Client: The target is a GreA-like transcription elongation factor from Zobellia.

Target sequence: MLKSWHNKFERTLKKQIHMKYGSLVFVKNDFKEVKKCLERNKYIEDYSHKDVLEVFQGNLATALVVEADDMPQDVVRLNSMVTVSSIFGWEKAFQVVRPKDACIENERFSLCSKIGASVLGLSEDDVFKYGSPADSISLKIVKVDHYHDELKGAMEIENLPV

Starting minibinder: MSKLEELKEKVNKEIEKKKKIVPNVSARVFKDPNNKNLYIVELYYKGIIFASFTILTSDSIDDSIELARFRIDFGVGLLIEDLKKLQ

Consultant: Every structure and effect on binding discussed here is computed rather than measured.

Client: What does the binder replacement L38Y do?

Consultant: The modelled interaction gets stronger, making this the parent sequence. On strand 2, L38 has no lasting target contact, whereas the longer tyrosine reaches target A134, probably extending the interface. Elsewhere, binder K17 gains a salt bridge to target E105, and binder F70 trades target F109 for L139.

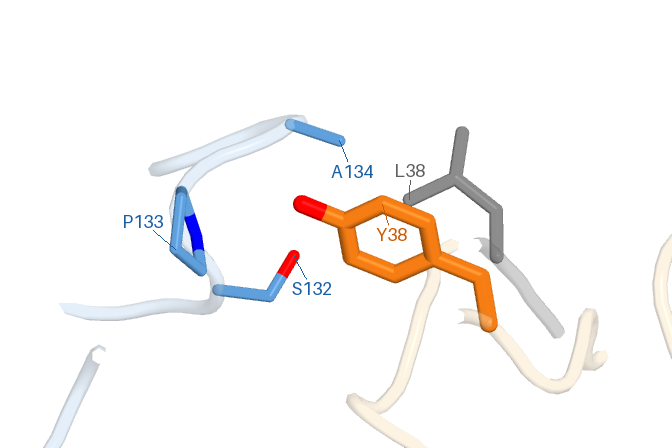
L38Y near target S132, P133 and A134, with the old side chain gray, the new one orange and target residues blue. Throughout, dashed lines are the polar contacts of just the one model drawn; some don't hold up in repeat predictions, and the text doesn't count them.

Client: What about F53A, on strand 3?

Consultant: It comes out behind in the prediction, so F53 stays. Either side chain only grazes target D135, and the binder gains contacts elsewhere, so the contacts don't explain the decline.

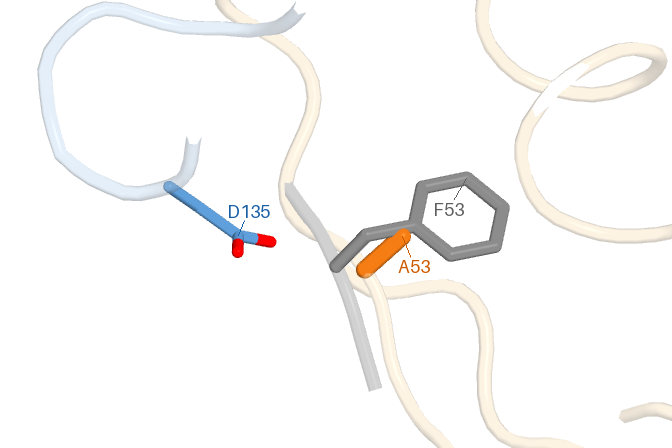
F53A beside target D135.

Client: And Y38V?

Consultant: Predicted binding is greatly reduced. The short valine loses target A134 and the binder shifts. Its K17 and R69 lose salt bridges to target E105, and its T54 loses a hydrogen bond to target S132. Reach seems to matter here, and Y38 is retained.

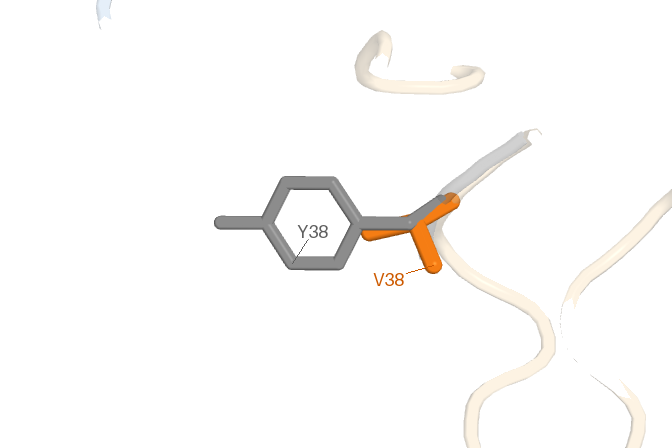
Y38V, with the old binder laid onto the new pose.

Client: How does T54N fare?

Consultant: It is a poorer predicted binder and is dropped. Asparagine keeps this strand 3 position's backbone hydrogen bonds to target S132 and D135, but loses threonine's side-chain bonds to both and its packing against D135. Binder Y38 also leaves target A134. Threonine's hydroxyl appears well placed for this target loop.

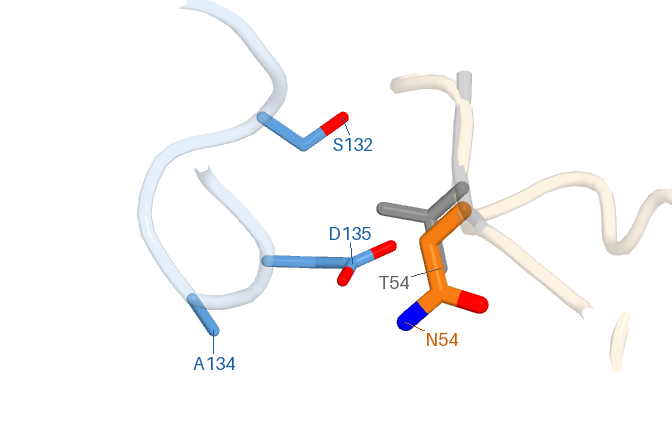
T54N with target S132, A134 and D135.

Client: Suppose S60D, R71N and F74Y come together?

Consultant: That variant falls far behind in the prediction, and the parent sequence stands. In a binder loop, D60 keeps the backbone bond to target D46 but brings a like charge close to it. On helix 2, N71 gives up arginine's salt bridge to target D135 and contact with I137, while Y74 touches target S86, W90 and I137 as phenylalanine does. The charge changes look responsible, though no replacement is isolated.

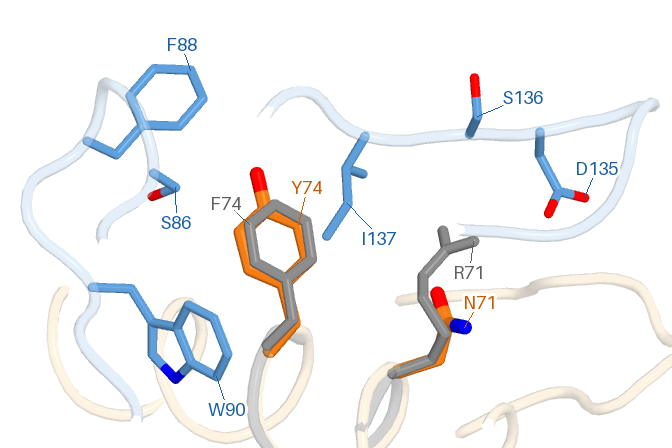
F74Y and R71N with target S86, W90, D135 and I137.

Client: What happens with L67P?

Consultant: The modelled interaction gets much weaker, with no reliable placement of the binder. L67, which stays, rests against target Y130 and G131. Proline probably both removes that packing and distorts helix 2, since it cannot donate a backbone hydrogen bond.

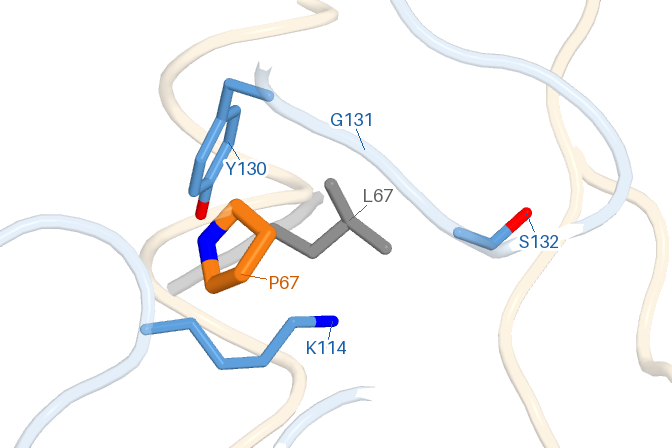
L67P laid onto the parent sequence's pose, near target K114, Y130, G131 and S132.

Client: And I48K, on strand 3?

Consultant: Predicted binding is essentially unchanged. Neither residue holds a contact with the target, which may be why the new charge matters little. The parent sequence keeps I48.

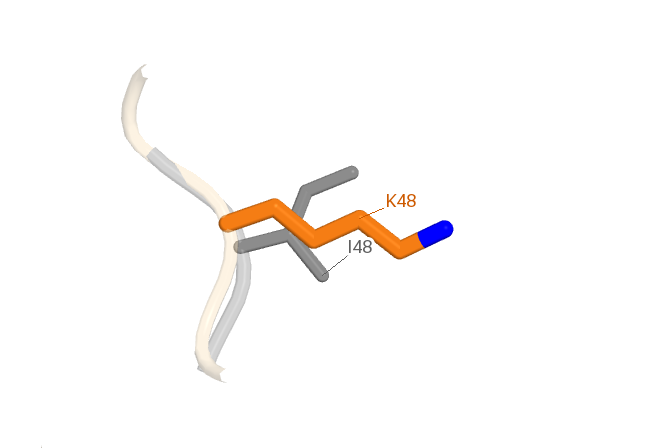
I48K, with no target residue close enough to draw.

Client: What does F70Y do?

Consultant: It is predicted to diminish binding sharply, leaving no dependable bound arrangement. From helix 2, F70 nestles among target W90, K92, F94, I115, Y130 and L139. This largely nonpolar pocket probably lacks room or a hydrogen-bond partner for an added hydroxyl. F70 remains.

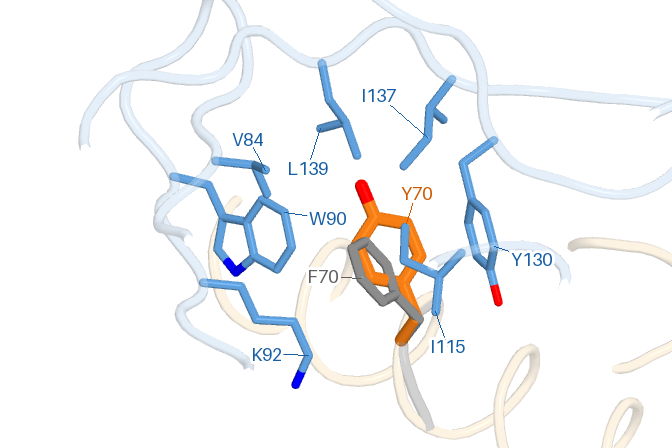
F70Y laid onto the parent sequence's pose, among target W90, K92, I115, Y130 and L139.

Client: How about K10R, F74Y and L78Y?

Consultant: Together they are predicted to boost binding, and this variant becomes the parent sequence. On helix 1, R10 forms a salt bridge to target E105, where lysine has no regular partner. On helix 2, Y74 adds target F88 and L139 to its contacts with S86, W90 and I137, and Y78 lies against target F88, as leucine does. Aromatic rings plausibly suit this aromatic patch, but no single replacement can take the credit. F74Y also appears alongside S60D and R71N, which suggests that the trouble in that variant lies with those two.

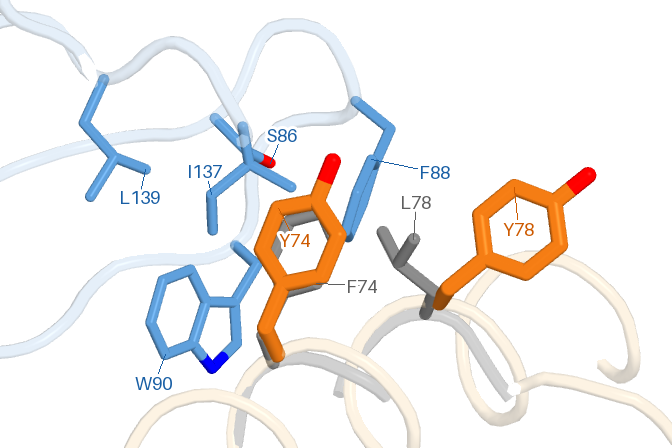
F74Y and L78Y with target S86, F88, W90, I137 and L139.

Client: What follows from K17L, E66R and R71A?

Consultant: A far poorer predicted binder, which cannot be placed with confidence and is discarded. In the parent sequence, K17 on helix 1 pairs with target E105, and R71 with target D135. E66, on helix 2, touches target F109 and I115 and hydrogen-bonds to target Y130 and the I115 backbone. The replacements remove those positive charges and swap an acceptor for a bulky donor, any of which could contribute.

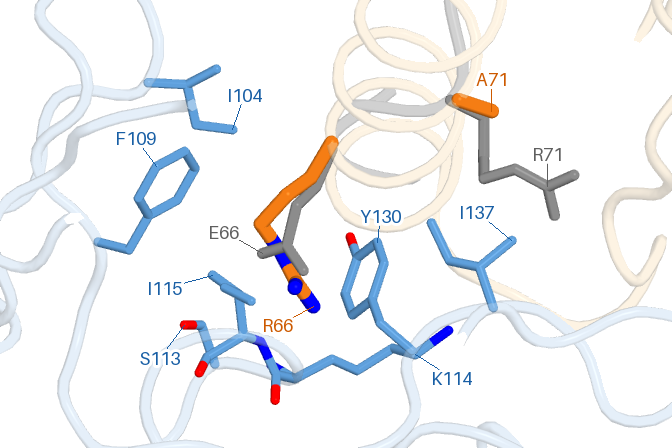
E66R and R71A laid onto the parent sequence's pose, near target F109, I115, Y130 and I137.

Client: And K17R, D63H and E66D?

Consultant: Predicted binding drops steeply, with no trustworthy pose, so none is kept. Binder D63, on helix 2, hydrogen-bonds to target H49 and sits against H49 and K114, where histidine may fit poorly. The other replacements preserve charge, but D66 may be too short to reach glutamate's partners, while R17 could in principle still pair with target E105. Their effects can't be separated.

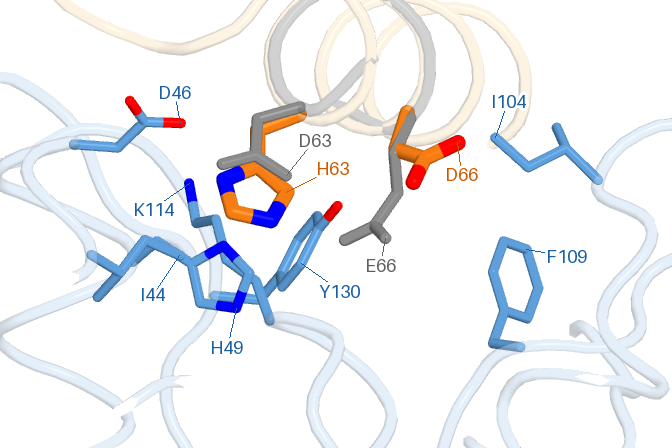
E66D and D63H laid onto the parent sequence's pose, near target H49, F109, K114 and Y130.

Client: What about L67F, D73L and Y78A?

Consultant: The variant comes out far behind in the prediction and is set aside. Binder F67 adds target D135 to Y130 and G131, and A78 still touches target F88. L73, on helix 2, lies against target W90, K92, E158 and L160, but lacks aspartate's salt bridge to K92 and backbone bond to W90. Other contacts appear, while binder K17, Y38 and T54 lose some of theirs. The new packing apparently cannot make up for the losses.

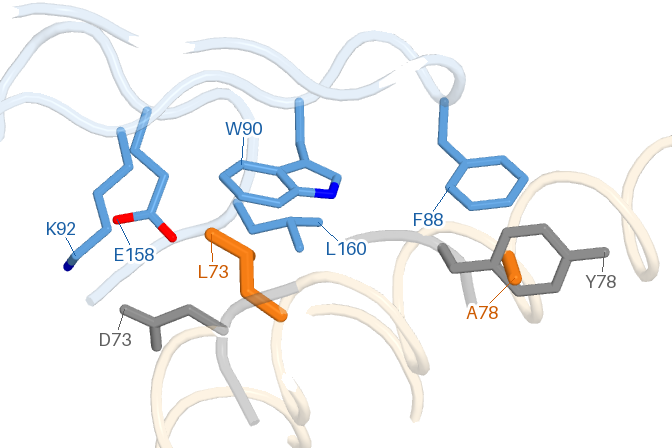
D73L and Y78A with target F88, W90, K92, E158 and L160.

Client: How does F53A behave in the current parent sequence?

Consultant: This time predicted binding is about the same, and F53 is retained. Both residues again just brush target D135, while binder D59, S60 and D63 shift their contacts from target D46 toward S48 and H49. The replacement's effect seems to depend on the surrounding sequence.

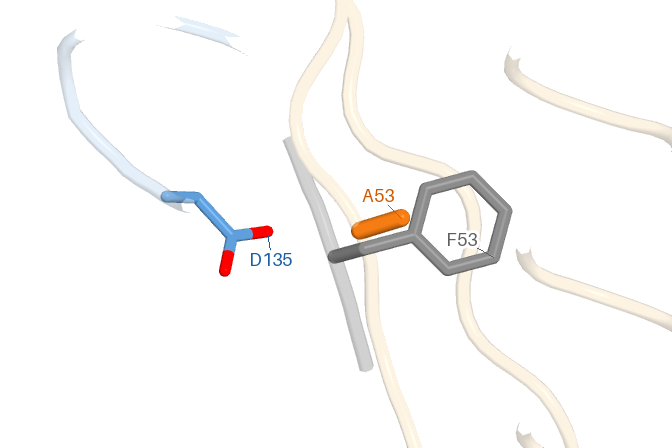
F53A next to target D135.

Client: And T54S, S60Y and Y74W?

Consultant: The modelled interaction becomes far weaker, so the parent sequence holds. The binder moves: S54 loses target S132 and D135, Y60 loses target D46, and W74 keeps only target I137. Binder D73 and Y78 also leave target W90 and F88, respectively. The larger rings may force the shift, though the smaller serine could contribute.

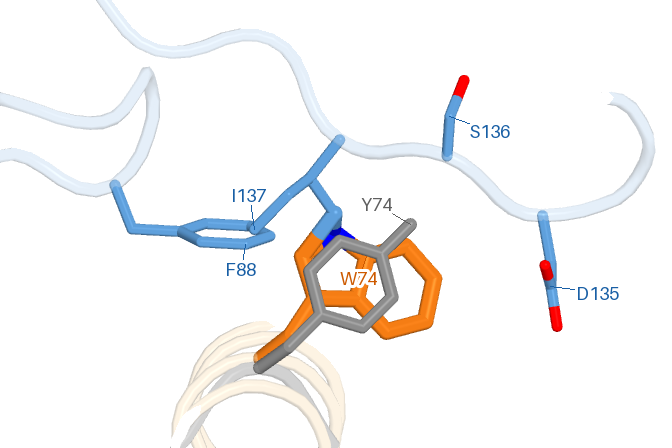
Y74W with target F88, D135, S136 and I137, the old binder laid onto the new pose.

Client: What do R10P, F53W and D73A do?

Consultant: They are predicted to diminish binding greatly, give no credible pose, and are not carried forward. Proline removes the charge that pairs with target E105 and may kink helix 1. Alanine cannot form the salt bridge to target K92, and tryptophan adds bulk where phenylalanine hardly meets the target. Which matters most is unresolved.

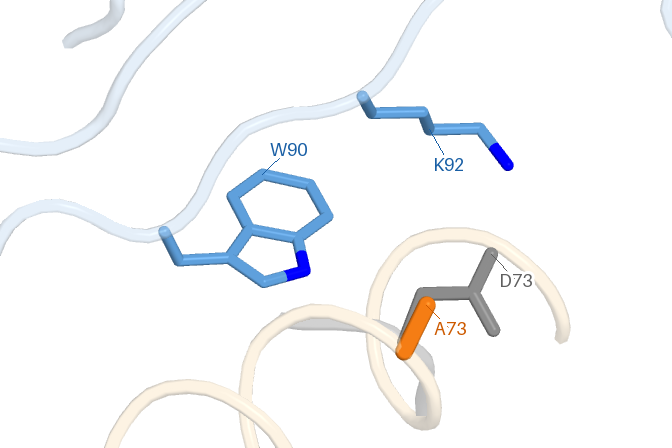
D73A laid onto the parent sequence's pose, beside target W90 and K92.

Client: Which design is best overall?

Consultant: The one carrying K10R, L38Y, F74Y and L78Y, a far better predicted binder than the start, with a confidently modelled interface.

Its sequence: MSKLEELKERVNKEIEKKKKIVPNVSARVFKDPNNKNYYIVELYYKGIIFASFTILTSDSIDDSIELARFRIDYGVGYLIEDLKKLQ

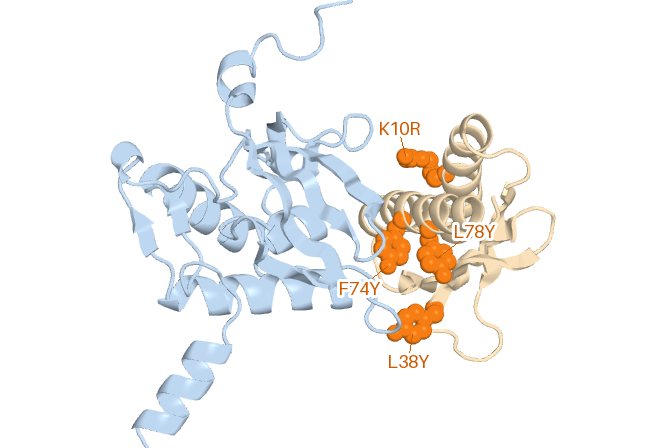
The final complex, with the target pale blue, the binder pale orange and side chains that differ from the start as orange spheres.

Client: So what does this target want from a binder?

Consultant: The predictions favor a helix 2 with a nonpolar and aromatic center: F70 in the target's pocket, L67 against target Y130, and Y74 and Y78 around target F88. Around it they favor acidic D63, E66 and D73 facing target H49, Y130 and K92, and basic R10, K17, R69 and R71 facing the target's acidic E105, E107 and D135. Those charge preferences rest on contacts and combined replacements, so they are less certain. At the target loop from S132 to D135, they favor threonine's hydrogen bonds at binder position 54 and tyrosine's reach at 38.

They argue against proline in the helices, a hydroxyl on the ring at 70, a short side chain at 38, and trading salt bridges for extra packing.